# Shaping a small binder for a diatom glutaredoxin

The target is a glutaredoxin domain-containing protein from Bacillariophyta.

Target sequence: MYHSLFIATLLSSCSAFAPSSTSIQRHATPSNVVVIGAPSHVRHSTQLSMSATNDKIQSLVDENPVLLFMKGSKLFPQCGFSNTACQILQSYNIDFHTVDVLADDEVRQGVKVFSDWPTIPQLYVCGEFIGGSDIMIEMYQSGELGEMIEKAKADMM

Starting binder: QSPTYRERMAVLREFFEQYPDVPPEEARRLLREYIEERFPDHLDPYAQYFDEDVDIDILREAALR

Every structure and every effect on binding described here is a computer prediction, not a measurement.

## 1. R8K and D51E

In the binder's first helix, R8 forms a salt bridge with the target's D134, while loop residue D51 forms one with the target's K71. What happens when both swaps keep the charge but change the side chain?

Predicted affinity is higher. Both bridges survive, the binder shifts, and the longer E51 also reaches the target's F81. That added contact may help, though the swaps share the credit. This becomes the working design, the base for further trials until another beats it.

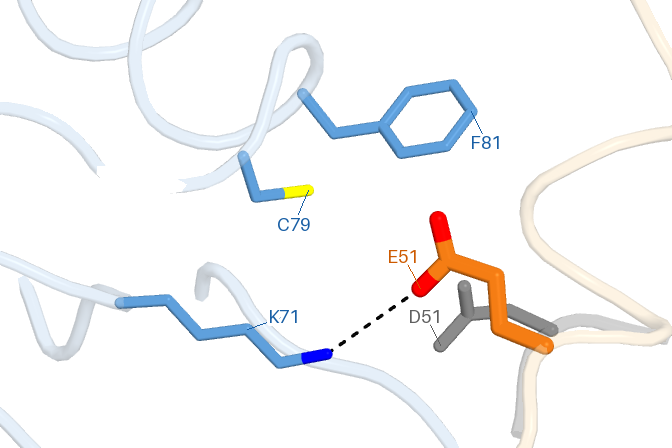
D51E near the target's K71, C79 and F81, with the old side chain in gray, the new one in orange and target residues in blue. In every panel, a dashed line is a polar contact in that particular model; the text follows the consensus of the predictions, so the two can differ.

## 2. L59F and R65H

The binder's L59, in helix 4, rests against the target's P118, and its terminal R65 pairs with the target's D116. Can aromatic rings do these jobs?

Predicted affinity is much lower, and the binder has no reliable placement. Phenylalanine may be too bulky beside P118, or the mostly neutral histidine may give up a useful attraction. Neither swap is kept.

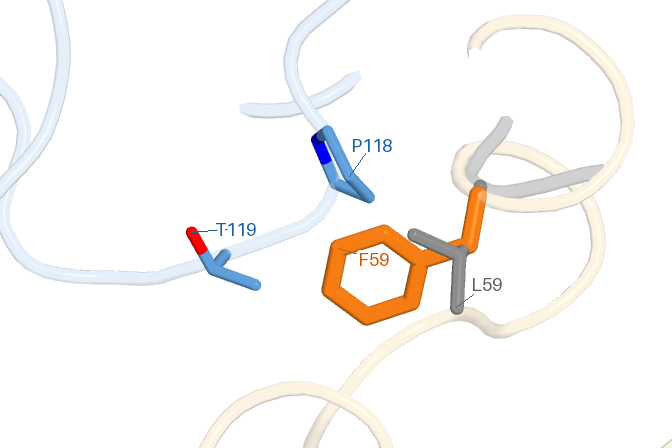
L59F by the target's P118 and T119, with the variant overlaid on the earlier pose.

## 3. T4S and Y49G

The binder's loop residue T4 only grazes the target's E138. Y49, in helix 3, lies against the target's T119 and hydrogen-bonds to D134. How does trimming both play out?

The result is far lower predicted affinity, with an uncertain binding position. Y49G is the likelier cause, since glycine removes both ring and hydroxyl and tends to loosen a helix.

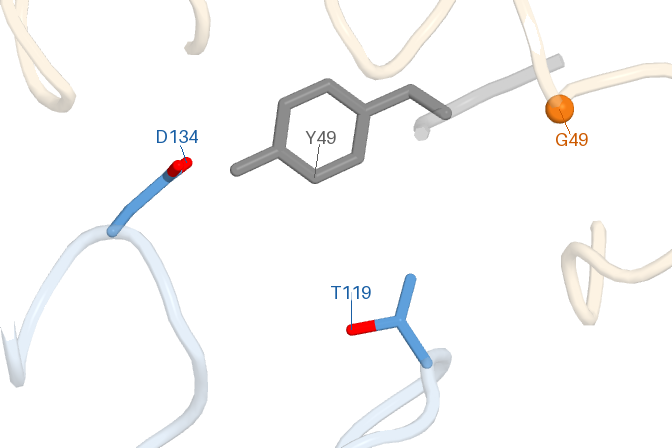
Y49G by the target's T119 and D134, with the variant overlaid on the earlier pose.

## 4. A47W and Y49V

In the binder's helix 3, A47 brushes the target's F81, while Y49 engages T119 and D134. Does moving the large ring to position 47 pay off?

Predicted affinity is far lower, and no dependable arrangement emerges. Valine is hydrophobic but lacks tyrosine's reach and hydrogen bond. Tryptophan may also crowd the space that alanine occupied.

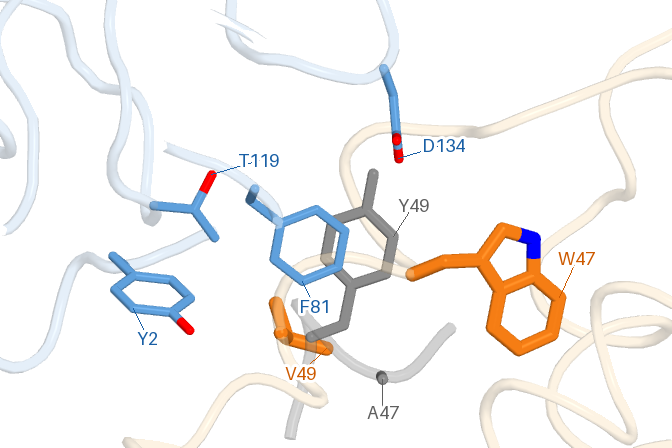
Y49V and A47W with the target's F81, T119 and D134.

## 5. Y5K and E51I

The binder's Y5, in helix 1, nestles against the target's W117 and I135, with a backbone hydrogen bond to E138. E51 contacts the target's K71 and F81. What if the first gains a charge and the second loses one?

This pair gives much lower predicted affinity and leaves the docking in doubt. Lysine is probably a poor substitute for a ring on that hydrophobic patch, and isoleucine cannot form a salt bridge with K71.

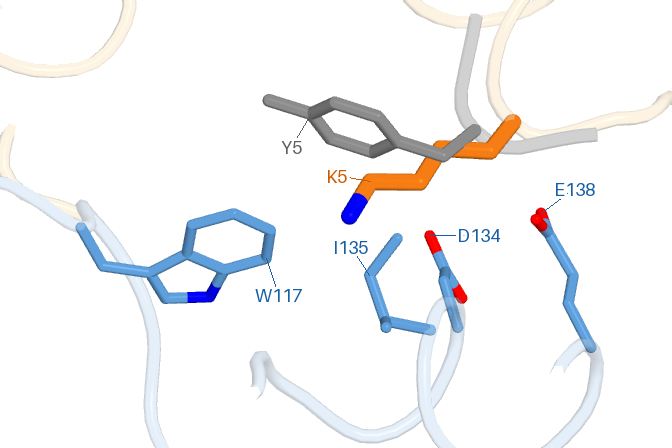
Y5K among the target's W117, D134, I135 and E138, with the variant overlaid on the earlier pose.

## 6. T4S and K8R

The binder's T4 sits at the edge of the target's E138, and K8 bridges to D134. Does it matter if position 4 shrinks and position 8 returns to arginine?

Predicted affinity is lower. S4 still skims E138, but R8 makes only slight contact with D134, and the binder's Q48 trades its hydrogen bond to D134 for simple contact. Lysine may fit this spot better, although T4S could contribute.

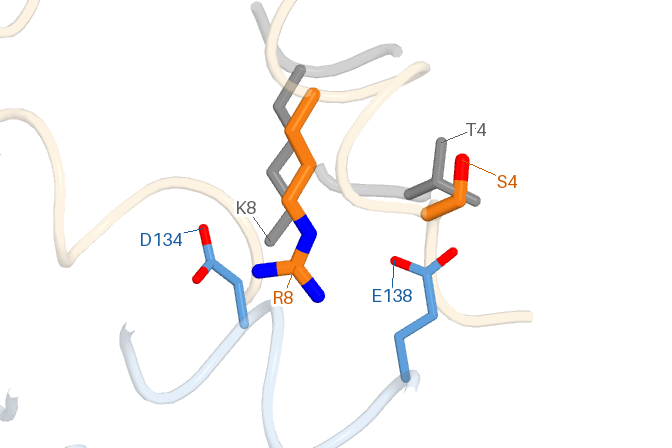
K8R and T4S with the target's D134 and E138.

## 7. D53N and D55N

The binder's loop residue D53 forms salt bridges with the target's K71, R108 and K112, plus a backbone hydrogen bond to K112. D55 lies against the target's P118, bonded backbone to backbone. Is shape enough without the charges?

Predicted affinity comes out much lower, with no trustworthy pose. D53N is the stronger suspect, because it removes the negative charge from a positive cluster, whereas asparagine could keep the backbone bond at 55.

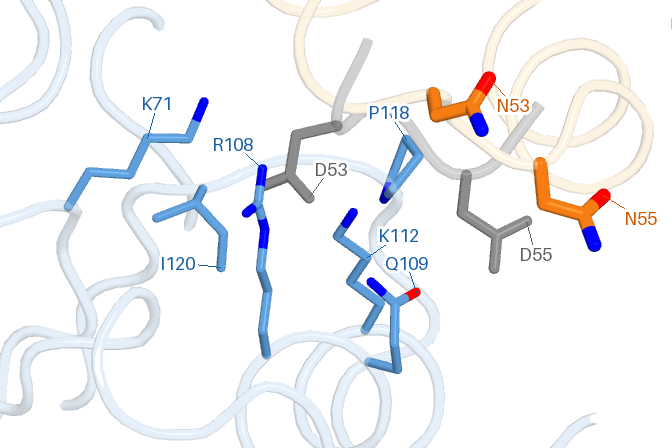
D53N and D55N near the target's K71, R108, K112 and P118.

## 8. Q48H and D53H

Q48, in the binder's helix 3, touches the target's F81 and hydrogen-bonds to D134, while D53 faces K71, R108 and K112. Can histidine serve at both sites?

With these swaps, predicted affinity is far lower and the binder's position is unresolved. Histidine can form hydrogen bonds but offers the basic cluster no negative charge, which may be explanation enough. The effect of Q48H cannot be separated out.

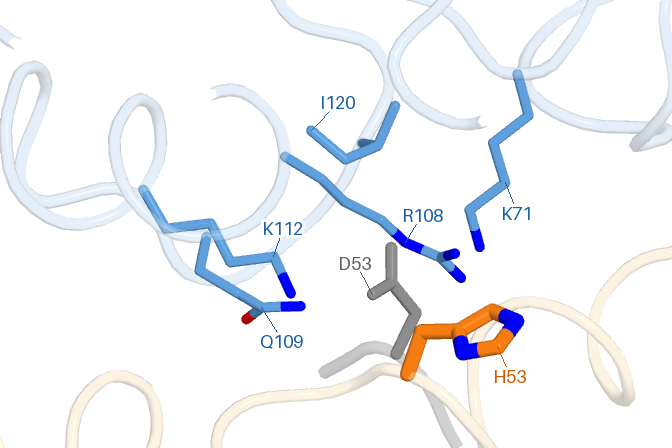
D53H near the target's K71, R108 and K112, with the variant overlaid on the earlier pose.

## 9. V54T and L59F

The binder's loop residue V54 leans on the target's T119, and L59 on the neighboring P118. How do a more polar group and a larger one fare here?

Much lower predicted affinity follows, without a credible docking. Threonine puts a hydroxyl where valine had a methyl. L59F has now appeared in two such outcomes, which suggests crowding, though neither trial isolates it.

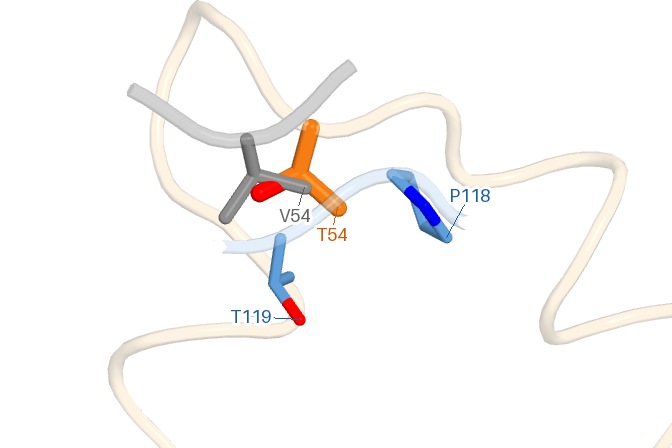
V54T beside the target's P118 and T119.

## 10. T4V and Y5S

The binder's T4 has only a glancing contact with the target's E138, whereas Y5 covers W117 and I135 and bonds to E138 through the backbone. Can the hydrophobic contact move one position earlier?

Predicted affinity is lower. The binder shifts so that its V4 and M9 meet W117, while S5 only skims D134, I135 and E138. The new contacts apparently do not make up for tyrosine's broad ring.

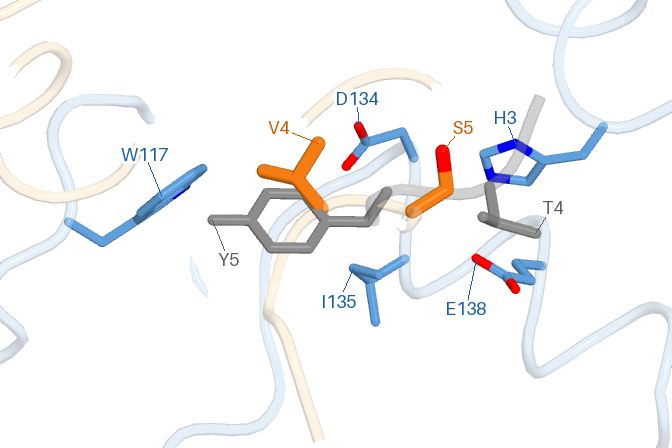
Y5S and T4V near the target's W117, I135 and E138, with the old binder overlaid on the new pose.

## 11. D53E

The binder's D53 pairs with the target's K71, R108 and K112. What does the same charge do on a longer side chain?

This swap alone yields lower predicted affinity. E53 keeps the R108 bridge and the backbone bond to K112, but loses the bridges to both lysines, and the binder's E51 leaves F81. The cluster seems to need aspartate's short reach as well as its charge.

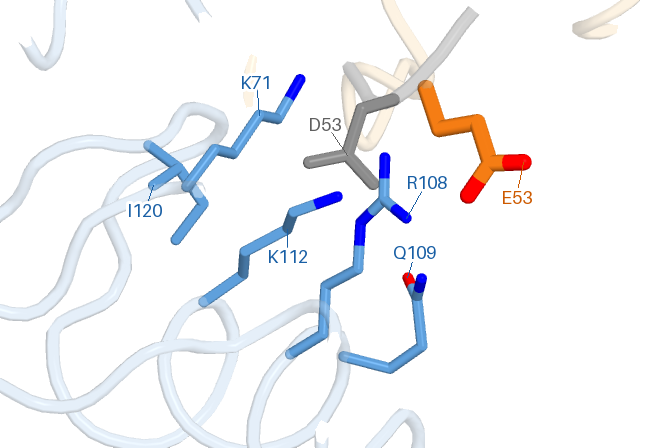
D53E among the target's K71, R108 and K112.

## 12. Y49K and I58W

The binder's Y49 engages the target's T119 and D134. I58, in helix 4, tucks among the target's K112, V113, D116, W117 and P118. Will a positive charge at 49 and more bulk at 58 suit these sites?

Predicted affinity is much lower, and the complex cannot be modelled with confidence. Lysine could in principle pair with D134, but like glycine and valine it lacks the ring. Tryptophan may overfill the hollow around isoleucine.

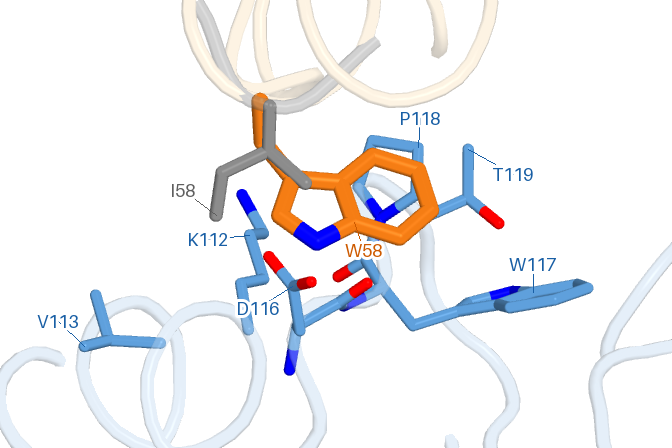
I58W near the target's K112, V113, W117 and P118, with the variant overlaid on the earlier pose.

## 13. T4Q

The binder's T4 makes scant contact with the target's E138. What comes of a longer polar side chain?

The variant has lower predicted affinity. Q4 does settle against E138, but the binder's Y5 loses its backbone hydrogen bond to that residue. The new contact may cost a better one, so the working design keeps threonine.

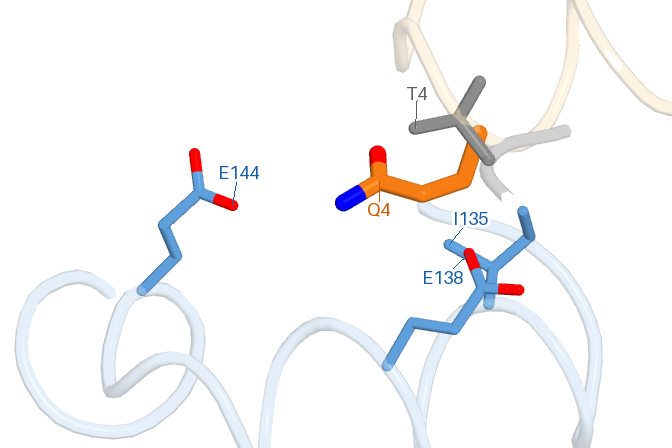
T4Q near the target's I135, E138 and E144, with the old binder overlaid on the new pose.

## 14. A62R

A62, in the binder's helix 4, has no consistent contact with the target. What does a long, positively charged side chain do there?

Predicted affinity is higher. R62 forms a salt bridge with the target's D116, hydrogen-bonds to its backbone and lies along W117, although the binder's E51 loses touch with F81. Arginine probably helps by reaching surface that alanine leaves unused. A62R joins the working design.

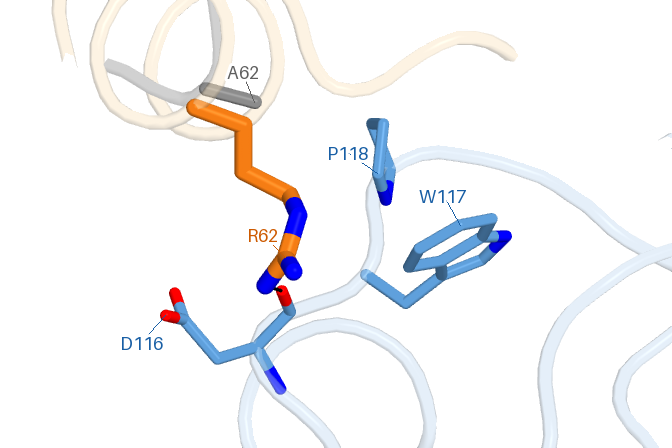
A62R with the target's D116, W117 and P118.

## 15. D55N and R62M

The binder's D55 holds the target's P118 through contact and a backbone bond, while R62 engages D116 and W117. How much do their charges matter?

Predicted affinity is about the same. N55 keeps its hold on P118 and adds contact with the target's K112. M62 gives up the bonds to D116 but rests against W117 and P118. Unless the swaps offset each other, neither charge seems essential, and hydrophobic contact may serve at 62. The working design retains D55 and R62.

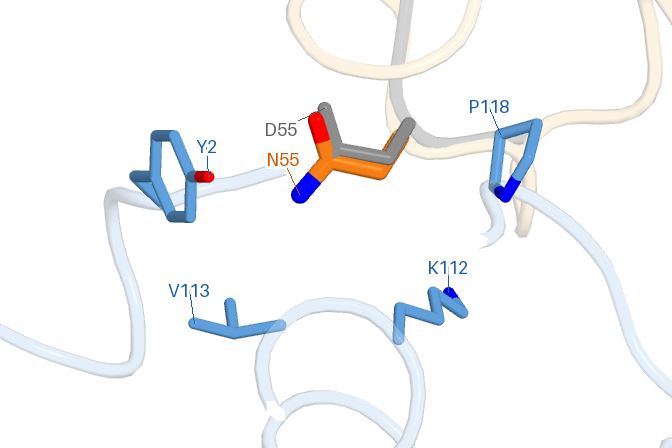
D55N near the target's K112, V113 and P118.

## 16. K8E and D53S

The binder's K8 pairs with the target's D134, and D53 with K71, R108 and K112. What follows from reversing one charge and removing the other?

Far lower predicted affinity results, and the binder finds no convincing position. E8 would probably repel D134, while serine leaves the basic cluster without its partner. Either could explain the loss.

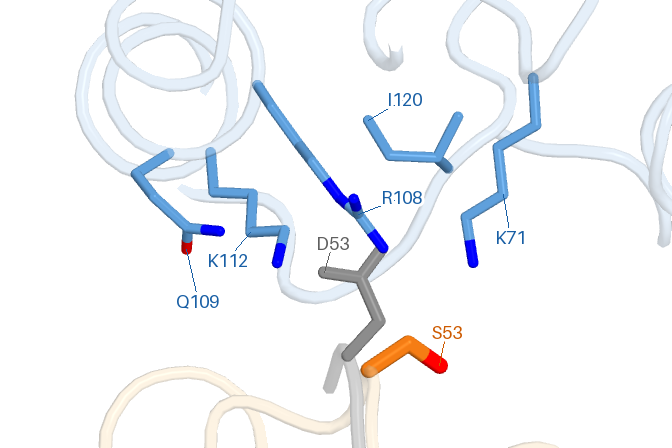
D53S near the target's K71, R108 and K112, with the variant overlaid on the earlier pose.

## 17. D53L and D55N

The binder's D53 sits in the target's basic cluster, with D55 against P118. Can a hydrophobic side chain at 53 work alongside an amide at 55?

Predicted affinity is much lower. In a shifted pose, L53 touches R108 and keeps the backbone bond to K112, but its salt bridges are gone. N55 contacts K112 and P118 as in trial 15, and the binder's V54 also meets P118. Since D55N appeared tolerable there, D53L is the likely cause.

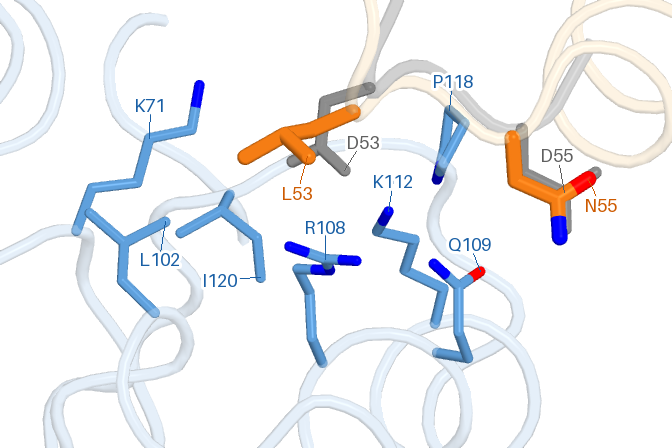
D53L and D55N near the target's K71, R108, K112 and P118.

## 18. Q48E and F50L

In the binder's helix 3, Q48 touches the target's F81 and hydrogen-bonds to D134, while F50 has no lasting target contact. What do an acid at 48 and a smaller hydrophobic residue at 50 bring?

Predicted affinity is higher, and both swaps are kept. E48 stays against F81 and now touches and hydrogen-bonds to the target's T119, despite lying near the like-charged D134. The binder's Y49 adds close contact with D134 and E51 regains F81, though R62 loses its salt bridge. L50 remains off the interface. The rearrangement around T119 may explain the gain, but an indirect effect of F50L is possible.

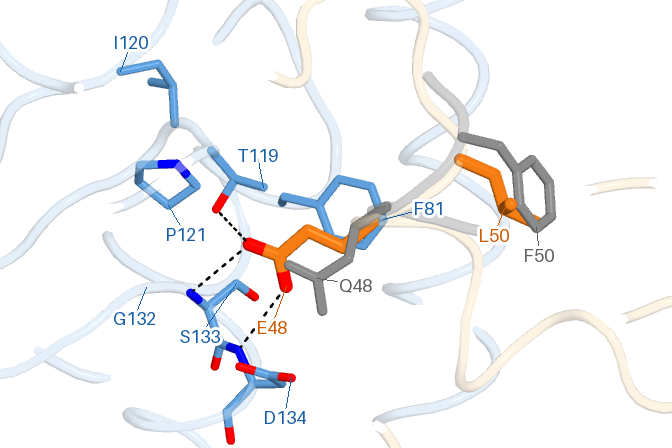
Q48E and F50L near the target's F81, T119 and D134, with the old binder overlaid on the new pose.

## What the target wants from a binder

The best design overall comes from trial 18 and carries R8K, Q48E, F50L, D51E and A62R. Its interface is confidently modelled, and its predicted affinity is far higher than the starting binder's.

Final binder: QSPTYREKMAVLREFFEQYPDVPPEEARRLLREYIEERFPDHLDPYAEYLEEDVDIDILRERALR

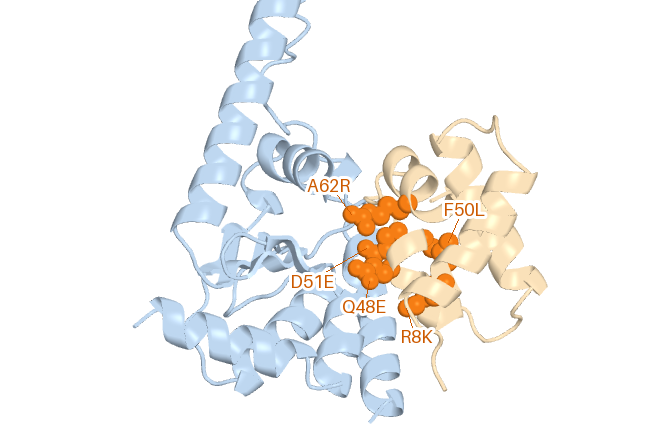
The whole final complex, with the target in pale blue, the binder in pale orange and side chains that differ from the start as orange spheres.

The predictions most clearly favor aspartate at binder position 53, facing the target's K71, R108 and K112. Even glutamate falls short there. They also favor tyrosine at 5 against the target's W117 and I135, and tyrosine at 49 against T119 and D134, although that evidence comes from paired swaps.

Along the target's D116 to T119 stretch, the modelled fit uses the binder's aliphatic V54, I58 and L59, a backbone bond from position 55, and a long side chain at 62, either arginine or perhaps methionine. Lysine at 8 pairs with the target's D134, and glutamates at 48 and 51 lie against F81.

The predictions argue against removing the charge at 53, reversing it at 8, stripping either tyrosine ring, or forcing large aromatics into 58 and 59. They also discourage trading an established hydrogen bond for extra contact, as glutamine does at position 4.